A protein surface that mixes aliphatic, aromatic and charged side chains poses a double problem: a partner must exclude water from the nonpolar groups without stranding a charge. The site considered here, on an AraC family transcriptional regulator from Clostridium, was such a surface.

The target sequence was: MLKACNLNKNKFYIKDIRIKKVLKLLKDREEISDTIIDDLAKSVFLSKSRLSHLFKEETNISLNSFIVITKIVKTYDYMLEGKNITDASIKAGFYSPSHFATTNKNMFGISANEIRKDIRVIEI

The starting binder, a 68-residue miniprotein with four helices, was: MKPKELLKLLISIPKYPEEAIEILKKIEKAEKKEKDEKIKELIRIFKILIEVYADDFIEGWIEWQKKQ

The predicted pose of the binder on its target:
Amino acid sequence: MLKACNLNKNKFYIKDIRIKKVLKLLKDREEISDTIIDDLAKSVFLSKSRLSHLFKEETNISLNSFIVITKIVKTYDYMLEGKNITDASIKAGFYSPSHFATTNKNMFGISANEIRKDIRVIEI
Amino acid sequence: MKPKELLKLLISIPKYPEEAIEILKKIEKAEKKEKDEKIKELIRIFKILIEVYADDFIEGWIEWQKKQ
């Protein structure tokens, strides 16, 4: 069952401890604020530019793209906790609920309301 | 794989390791077949998010299996 993941041998394909710390900090933060990249860079003693390069080298992902998706995921997590789209998006760190709606639609081709209907049908 | 299908998988992420592992397998297969670099990057982001958010549960599950 779990053998296909091989997680015990290679927990993540990410080896740099500074990038592991960045990922943990992003997971644990309630709000992904406008200063997030500066905060992350300071936490690992790098400039913002050096952090962005290191993140891309280690993950093959743009740091900016990862942060945007993290905010979207946190918005949906808050909606699952019962918050409306407006309150959830602001709490996750979006400038406005309309910014969240535009970003979500552009990335996923579906409205947040449509996604919420699917979540409720699944009813975990 | 369409971006909306990826989003639906991530939002439904199970709190238990076997479901997270199953989702990881699906998106790894989708990544290998995907030709659009933007969608490939989105898949890589989701992979990391699933692994990071499920990490404590997956490690506990592996440790439990070693005791069996």

All structures were computed, and every verdict on binding came from a prediction rather than a measurement. Each mutant was built on the best design so far, called the baseline, and compared with it. Residues belong to the binder unless assigned to the target.

The first mutant was R44M/I58R. R44, in helix 3, lay against target N60 and I61 and hydrogen-bonded to the backbone of the former; I58, in helix 4, had no steady contact. Predicted affinity stayed at baseline. M44 kept both neighbors without the hydrogen bond, suggesting that the bond was dispensable, while R58 only grazed target N8.

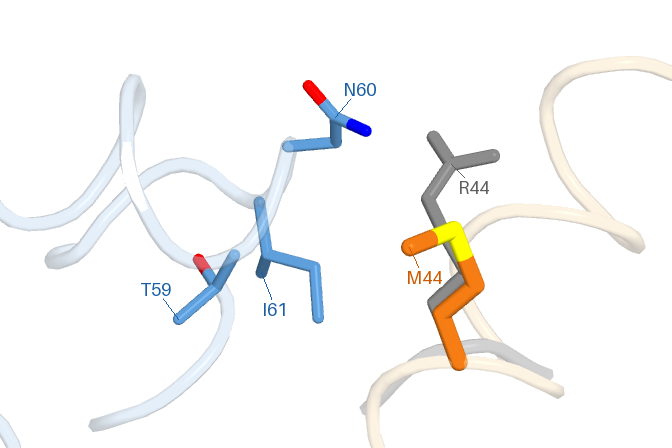
R44M beside target T59, N60 and I61, with the old side chain gray, the new one orange and target residues blue. Dashes in these pictures mark polar contacts in a single prediction; the text goes by what most predictions agree on, which may be fewer bonds.

In K8H/I58W, the helix 1 residue K8 had touched target I115 and formed a salt bridge with target D118. The mutant was predicted to rank alongside the baseline. H8 hydrogen-bonded to that aspartate and reached target I122, perhaps trading one polar interaction for another. W58 merely brushed target L7.

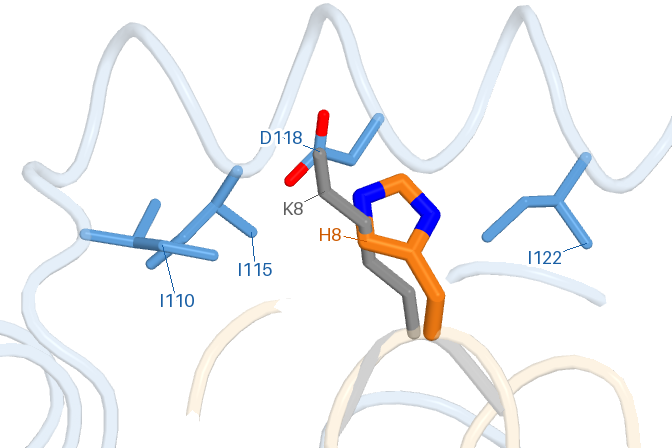
K8H with target I110, I115, D118 and I122.

A30L enlarged a helix 2 residue that had no lasting contact with the target. The replacement was predicted to leave binding unchanged. Leucine made no contact either, so its extra nonpolar surface apparently had nothing on the target to cover.

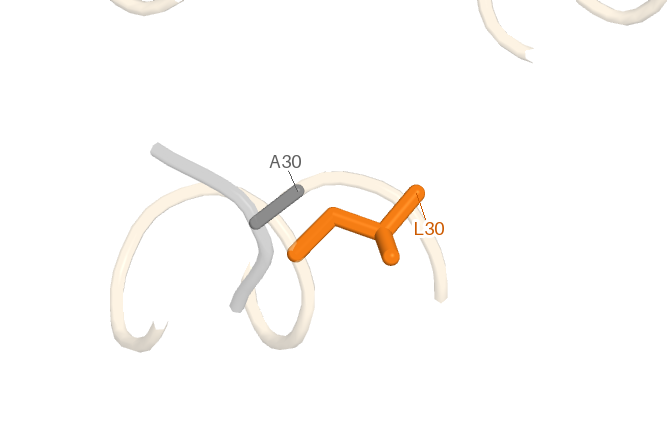
A30L, with no target residue close enough to be drawn.

L7W/Q65L altered both ends of the binder. L7, in helix 1, sat against target Y76, F108 and I115, and Q65, in helix 4, against target L2. The pair was classed as affinity-reducing in the prediction. W7 hydrogen-bonded to target Y76 and reached target I110 and D118 but left I115, while L65 lost contact. Either the bulky indole or the loss at position 65 could have been responsible.

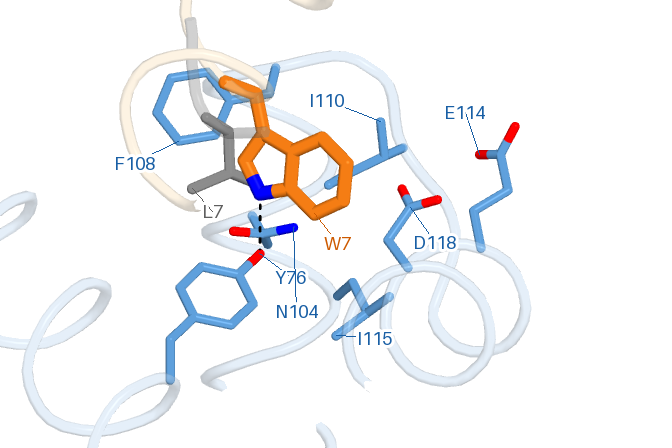
L7W among target Y76, F108, I110, I115 and D118.

I45L/E51D made two conservative replacements in helix 3. I45 touched target I61, S65, F66 and I69, whereas E51 had no steady partner. In the model, the mutant appeared worse at binding. The binder moved on the target, L45 lost target S65, and D51 scarcely reached target L7. Altered branching or a shorter acid may have disturbed the fit.

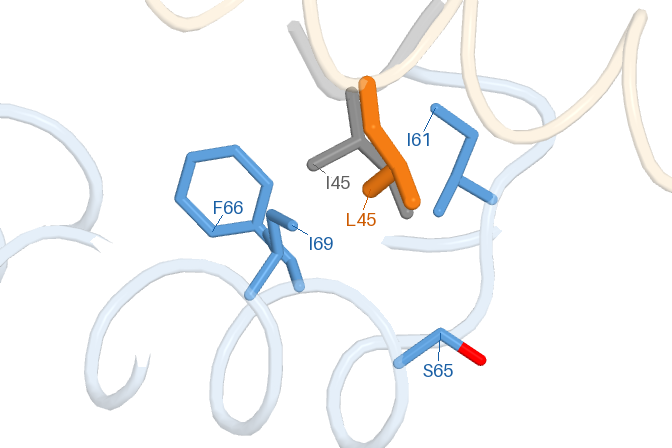
I45L with target I61, S65, F66 and I69.

I45A/Y53A truncated the same isoleucine along with Y53, which lightly touched target K27, V73 and K74. This mutant was expected to match the baseline. A45 still met target F66 and I69, and L42 gained target M107. Neither large side chain seemed essential.

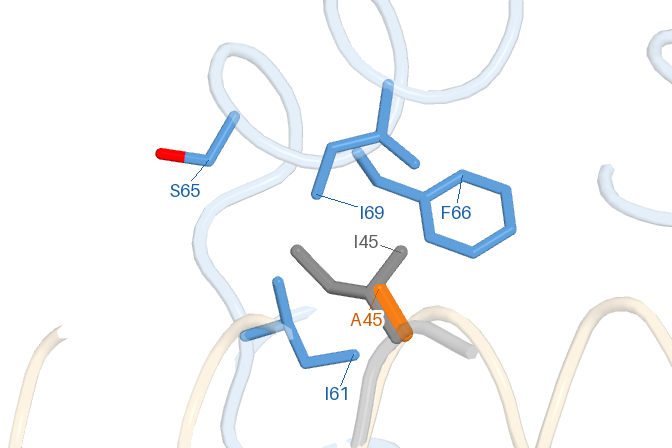
I45A with target I61, S65, F66 and I69.

I11L/E41V came next. I11, in helix 1, rested against target Y76 and I119. E41, in helix 3, formed a salt bridge with target K56, touched target I61 and hydrogen-bonded to the backbone of target S62. Computed affinity held level. The binder settled differently, L11 exchanged target I119 for I122, and V41 had no steady contact. The glutamate's interactions may have been worth little, since exposed charges are already well satisfied by water.

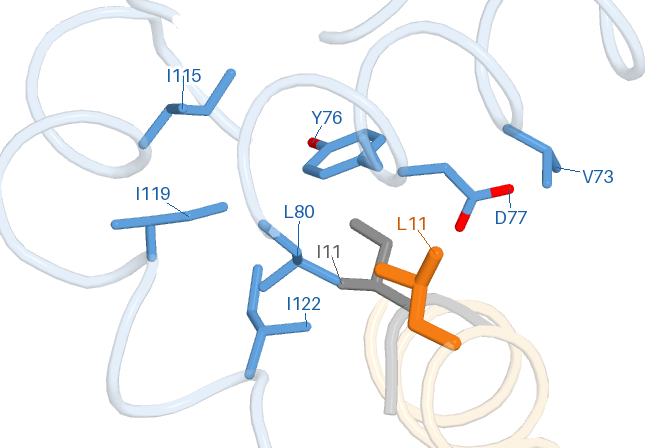
I11L with target Y76, I119 and I122.

S12K/E41V removed those same glutamate contacts and replaced S12, a helix 1 residue with no target partner. The mutant was predicted to rank above the baseline. The binder repositioned, yet neither new side chain made steady contact, so the contacts did not explain the gain. Both replacements were carried forward into the new baseline.

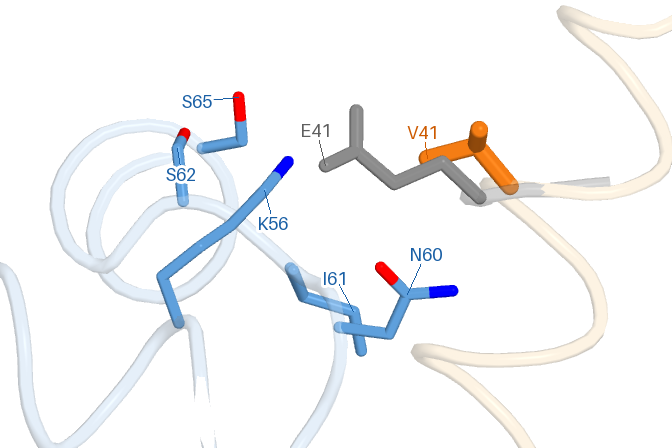
E41V near target K56, I61 and S62.

In K15R/Y53L, K15 of helix 1 had no regular partner, and Y53 leaned on target K27. The calculation predicted no change in binding. R15 touched target L80 and hydrogen-bonded to its backbone, while L53 only skimmed target K27 and V73. A small gain and a small loss may have canceled.

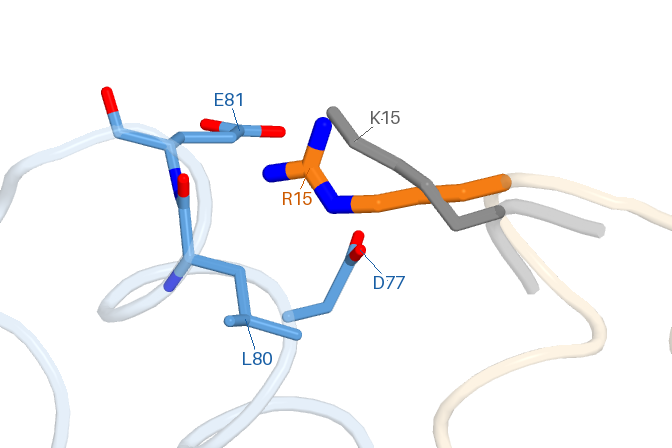
K15R near target D77, L80 and E81.

L42V/Q65R shortened L42, which lay against target F108 from helix 3, and placed a charge at position 65, by then out of contact. The predicted effect was affinity-reducing. V42 touched target M107 as well as F108, and R65 touched nothing steadily. Valine's lower helix propensity was a possible cause, although the replacements were not separated.

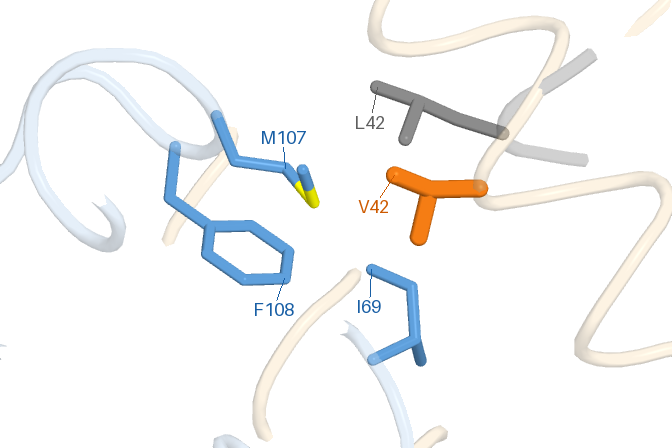
L42V with target I69, M107 and F108.

I48V removed one methyl group from a helix 3 residue nestled among target L23, T59, I61 and F66. The modelled binder appeared no better or worse. Valine lost only the threonine, suggesting that the three hydrophobic partners mattered more.

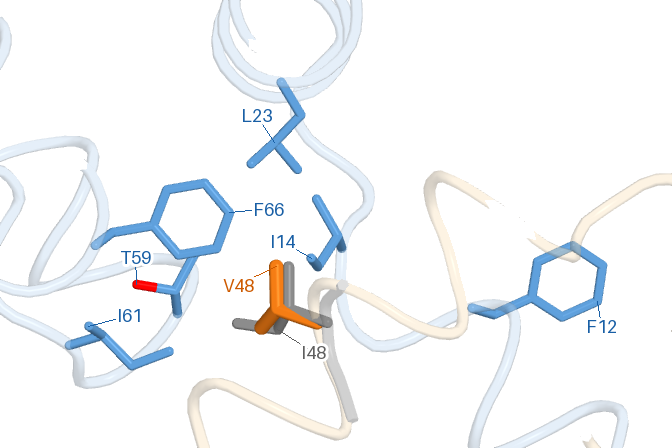
I48V among target L23, T59, I61 and F66.

D56E lengthened an acidic loop residue with no steady target contact. The mutant was expected to equal the baseline as a binder. Glutamate preserved the charge and likewise found no partner, which probably explained the indifference.

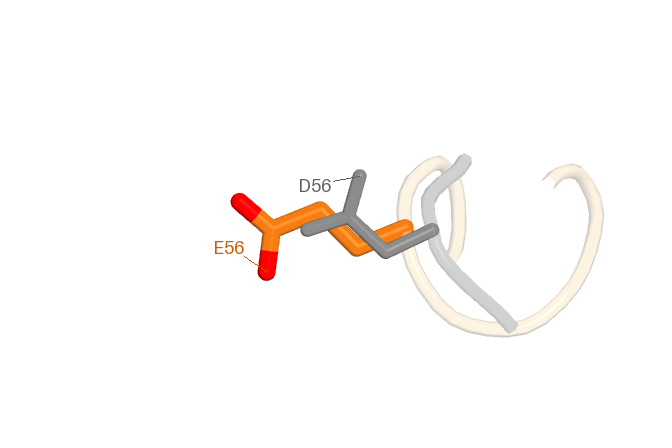
D56E, with no target residue near enough to be shown.

L7F/W61F changed L7, still against target Y76, F108 and I115, and W61, a helix 4 residue without steady contact. Predicted affinity fell sharply. The binder shifted, F7 exchanged target I115 for I110, and L10 lost target V73; F61 made no contact. Both aromatic replacements at position 7 had now accompanied losses, hinting that leucine fitted better, though neither was tested alone.

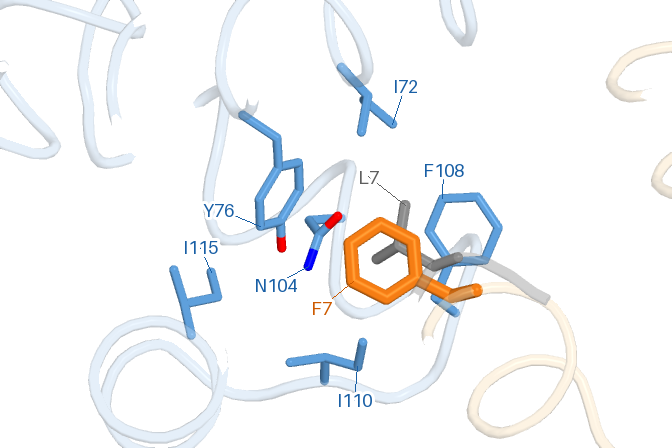
L7F with target Y76, F108, I110 and I115.

K47P placed proline in helix 3, where lysine had touched target F12. The mutant was predicted to outrank the baseline. P47 kept that contact, while L10 gained target F108 and L42 gained target M107. Proline usually destabilizes helices, but here its compact ring may have suited the phenylalanine, or its backbone constraint may have improved packing nearby. K47P joined the baseline.

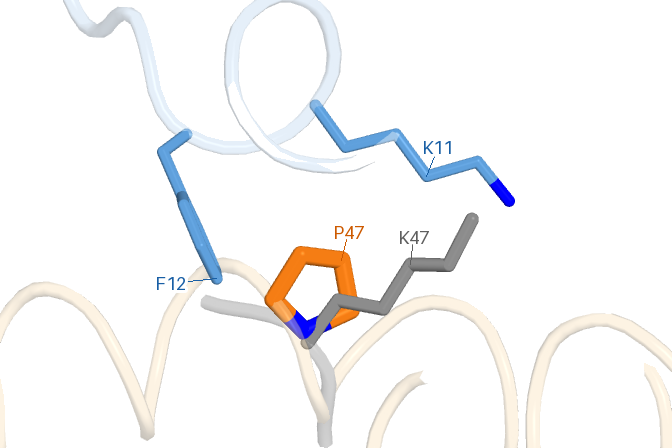
K47P beside target K11 and F12.

I45A/W61V reduced two side chains. In this baseline I45 touched target I61, F66 and I69, and W61 touched target A4 and C5. The pair was predicted to strengthen binding. A45 retained only target I69, V61 met target F12, and I62 gained target Y13. Removing bulk may have let the target's loop lie closer to helix 4. I45A had earlier been part of a neutral mutant, but neither replacement was isolated, and both were carried forward.

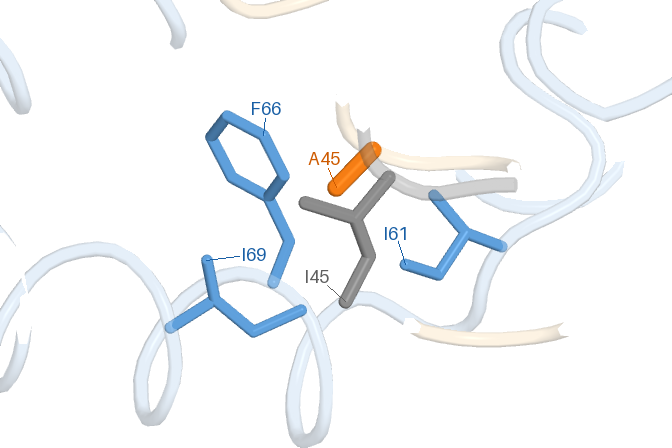
I45A with target I61, F66 and I69.

P47I/L49M replaced the proline, now against target L7 and F12, and L49, its helix 3 neighbor against target F66. The prediction marked the pair as strongly affinity-reducing. I47 lost contact, while M49 added target I69 and T70. The binder moved, L10 lost target I69 and F108, and D56 gained salt bridges to target K24 and K27 but approached the like-charged target D28. The new interactions apparently could not make up for the disrupted packing.

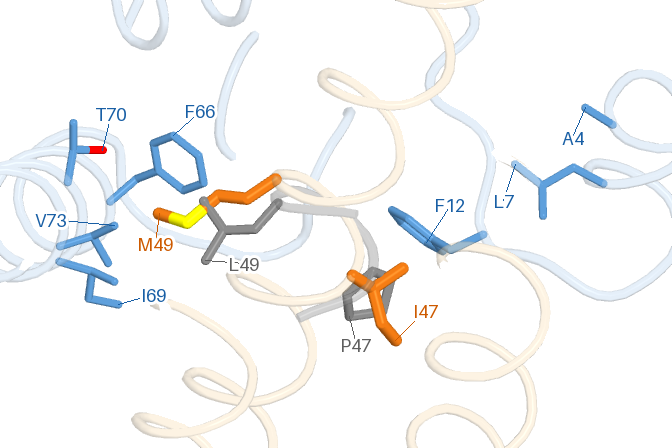
P47I and L49M with target L7, F12, F66, I69 and T70.

P14V replaced a helix 1 proline that touched target V73. In the model, the mutant appeared to bind less well. Valine kept the contact and K15 gained a salt bridge with target D77, but the binder was displaced, separating A45 from target I69 and V61 from target F12. Proline probably helped set the backbone geometry.

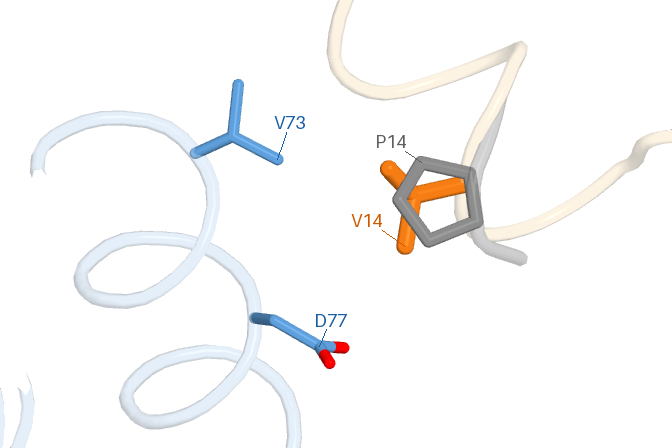
P14V near target V73 and D77.

L10M/E51Q altered two well-connected residues. L10, in helix 1, touched target I69, V73 and F108. E51 now lay along target F12, Y13 and I14, hydrogen-bonded to the backbone of the last. The baseline was expected to remain much the better binder. M10 kept its partners and Q51 added a hydrogen bond to the backbone of target F12, but the binder shifted. L24 and V61 lost target F12, and I62 lost target Y13, suggesting that the loop was less well enclosed.

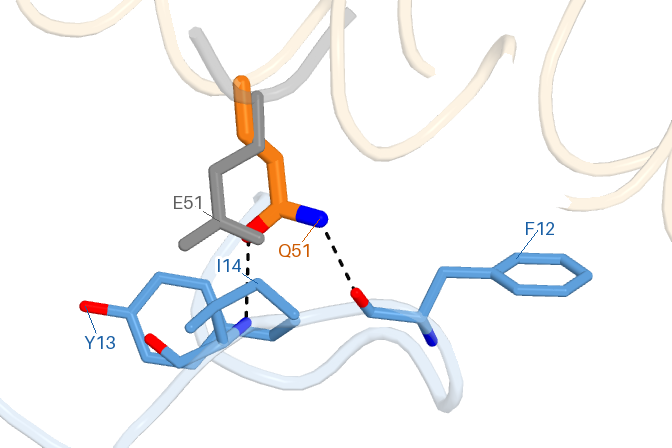
E51Q beside target F12, Y13 and I14, in the L10M/E51Q mutant.

E51Q/D56E paired the same replacement of the loop-binding glutamate with a change at D56, still without a partner. Predicted affinity dropped far below baseline. Q51 formed the same bonds, E56 found no contact, and the same three contacts with the target loop disappeared. Because D56E alone had been neutral in an earlier baseline, E51Q was the likely cause. A carboxylate accepts hydrogen bonds through both oxygens, whereas an amide also donates them, which may have favored a different loop arrangement.

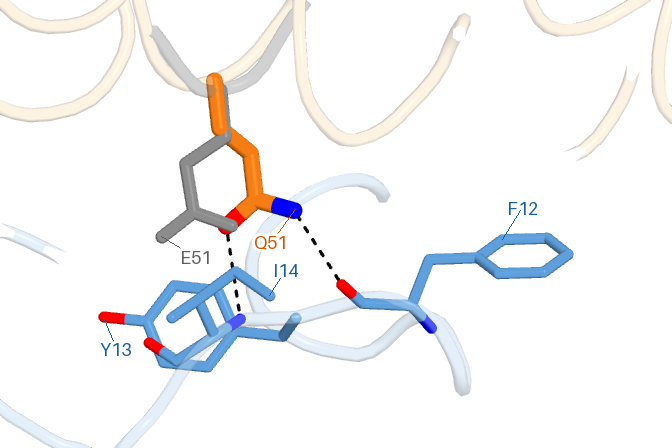
E51Q beside target F12, Y13 and I14, in the E51Q/D56E mutant.

The best design overall carried S12K/E41V/I45A/K47P/W61V. It had a confidently modelled interface and was predicted to bind far better than the starting design.

Its sequence was: MKPKELLKLLIKIPKYPEEAIEILKKIEKAEKKEKDEKIKVLIRAFPILIEVYADDFIEGVIEWQKKQ

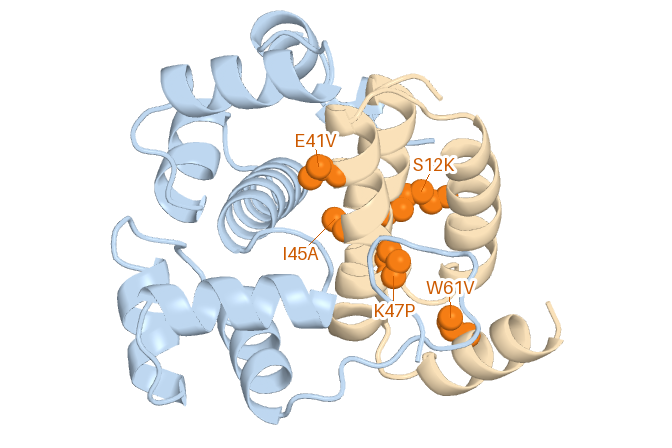
The final complex, with the target pale blue, the binder pale orange and side chains that differ from the start as orange spheres.

The predictions favored a largely nonpolar interface in three parts. From helix 1, L7, L10 and I11 covered target I69, V73, Y76, F108 and I122, with aliphatic side chains apparently preferred to an aromatic at position 7, and proline preferred to valine at 14. From helix 3, L42, I48, L49 and V52 covered the stretch from target F108 to F66, I61 and L23; alanine sufficed at 45, and valine was tolerated at 48. Finally, the target's F12–I14 loop was held by proline at 47, glutamate at 51 and nonpolar side chains at 24, 50, 58, 61 and 62, with a small one at 61.

The predictions argued against neutralizing E51, replacing either P14 or P47, or enlarging L7, although most of that evidence came from paired replacements. Extra salt bridges and hydrogen bonds brought no reliable predicted benefit, especially when they came at the cost of nonpolar packing around target F12.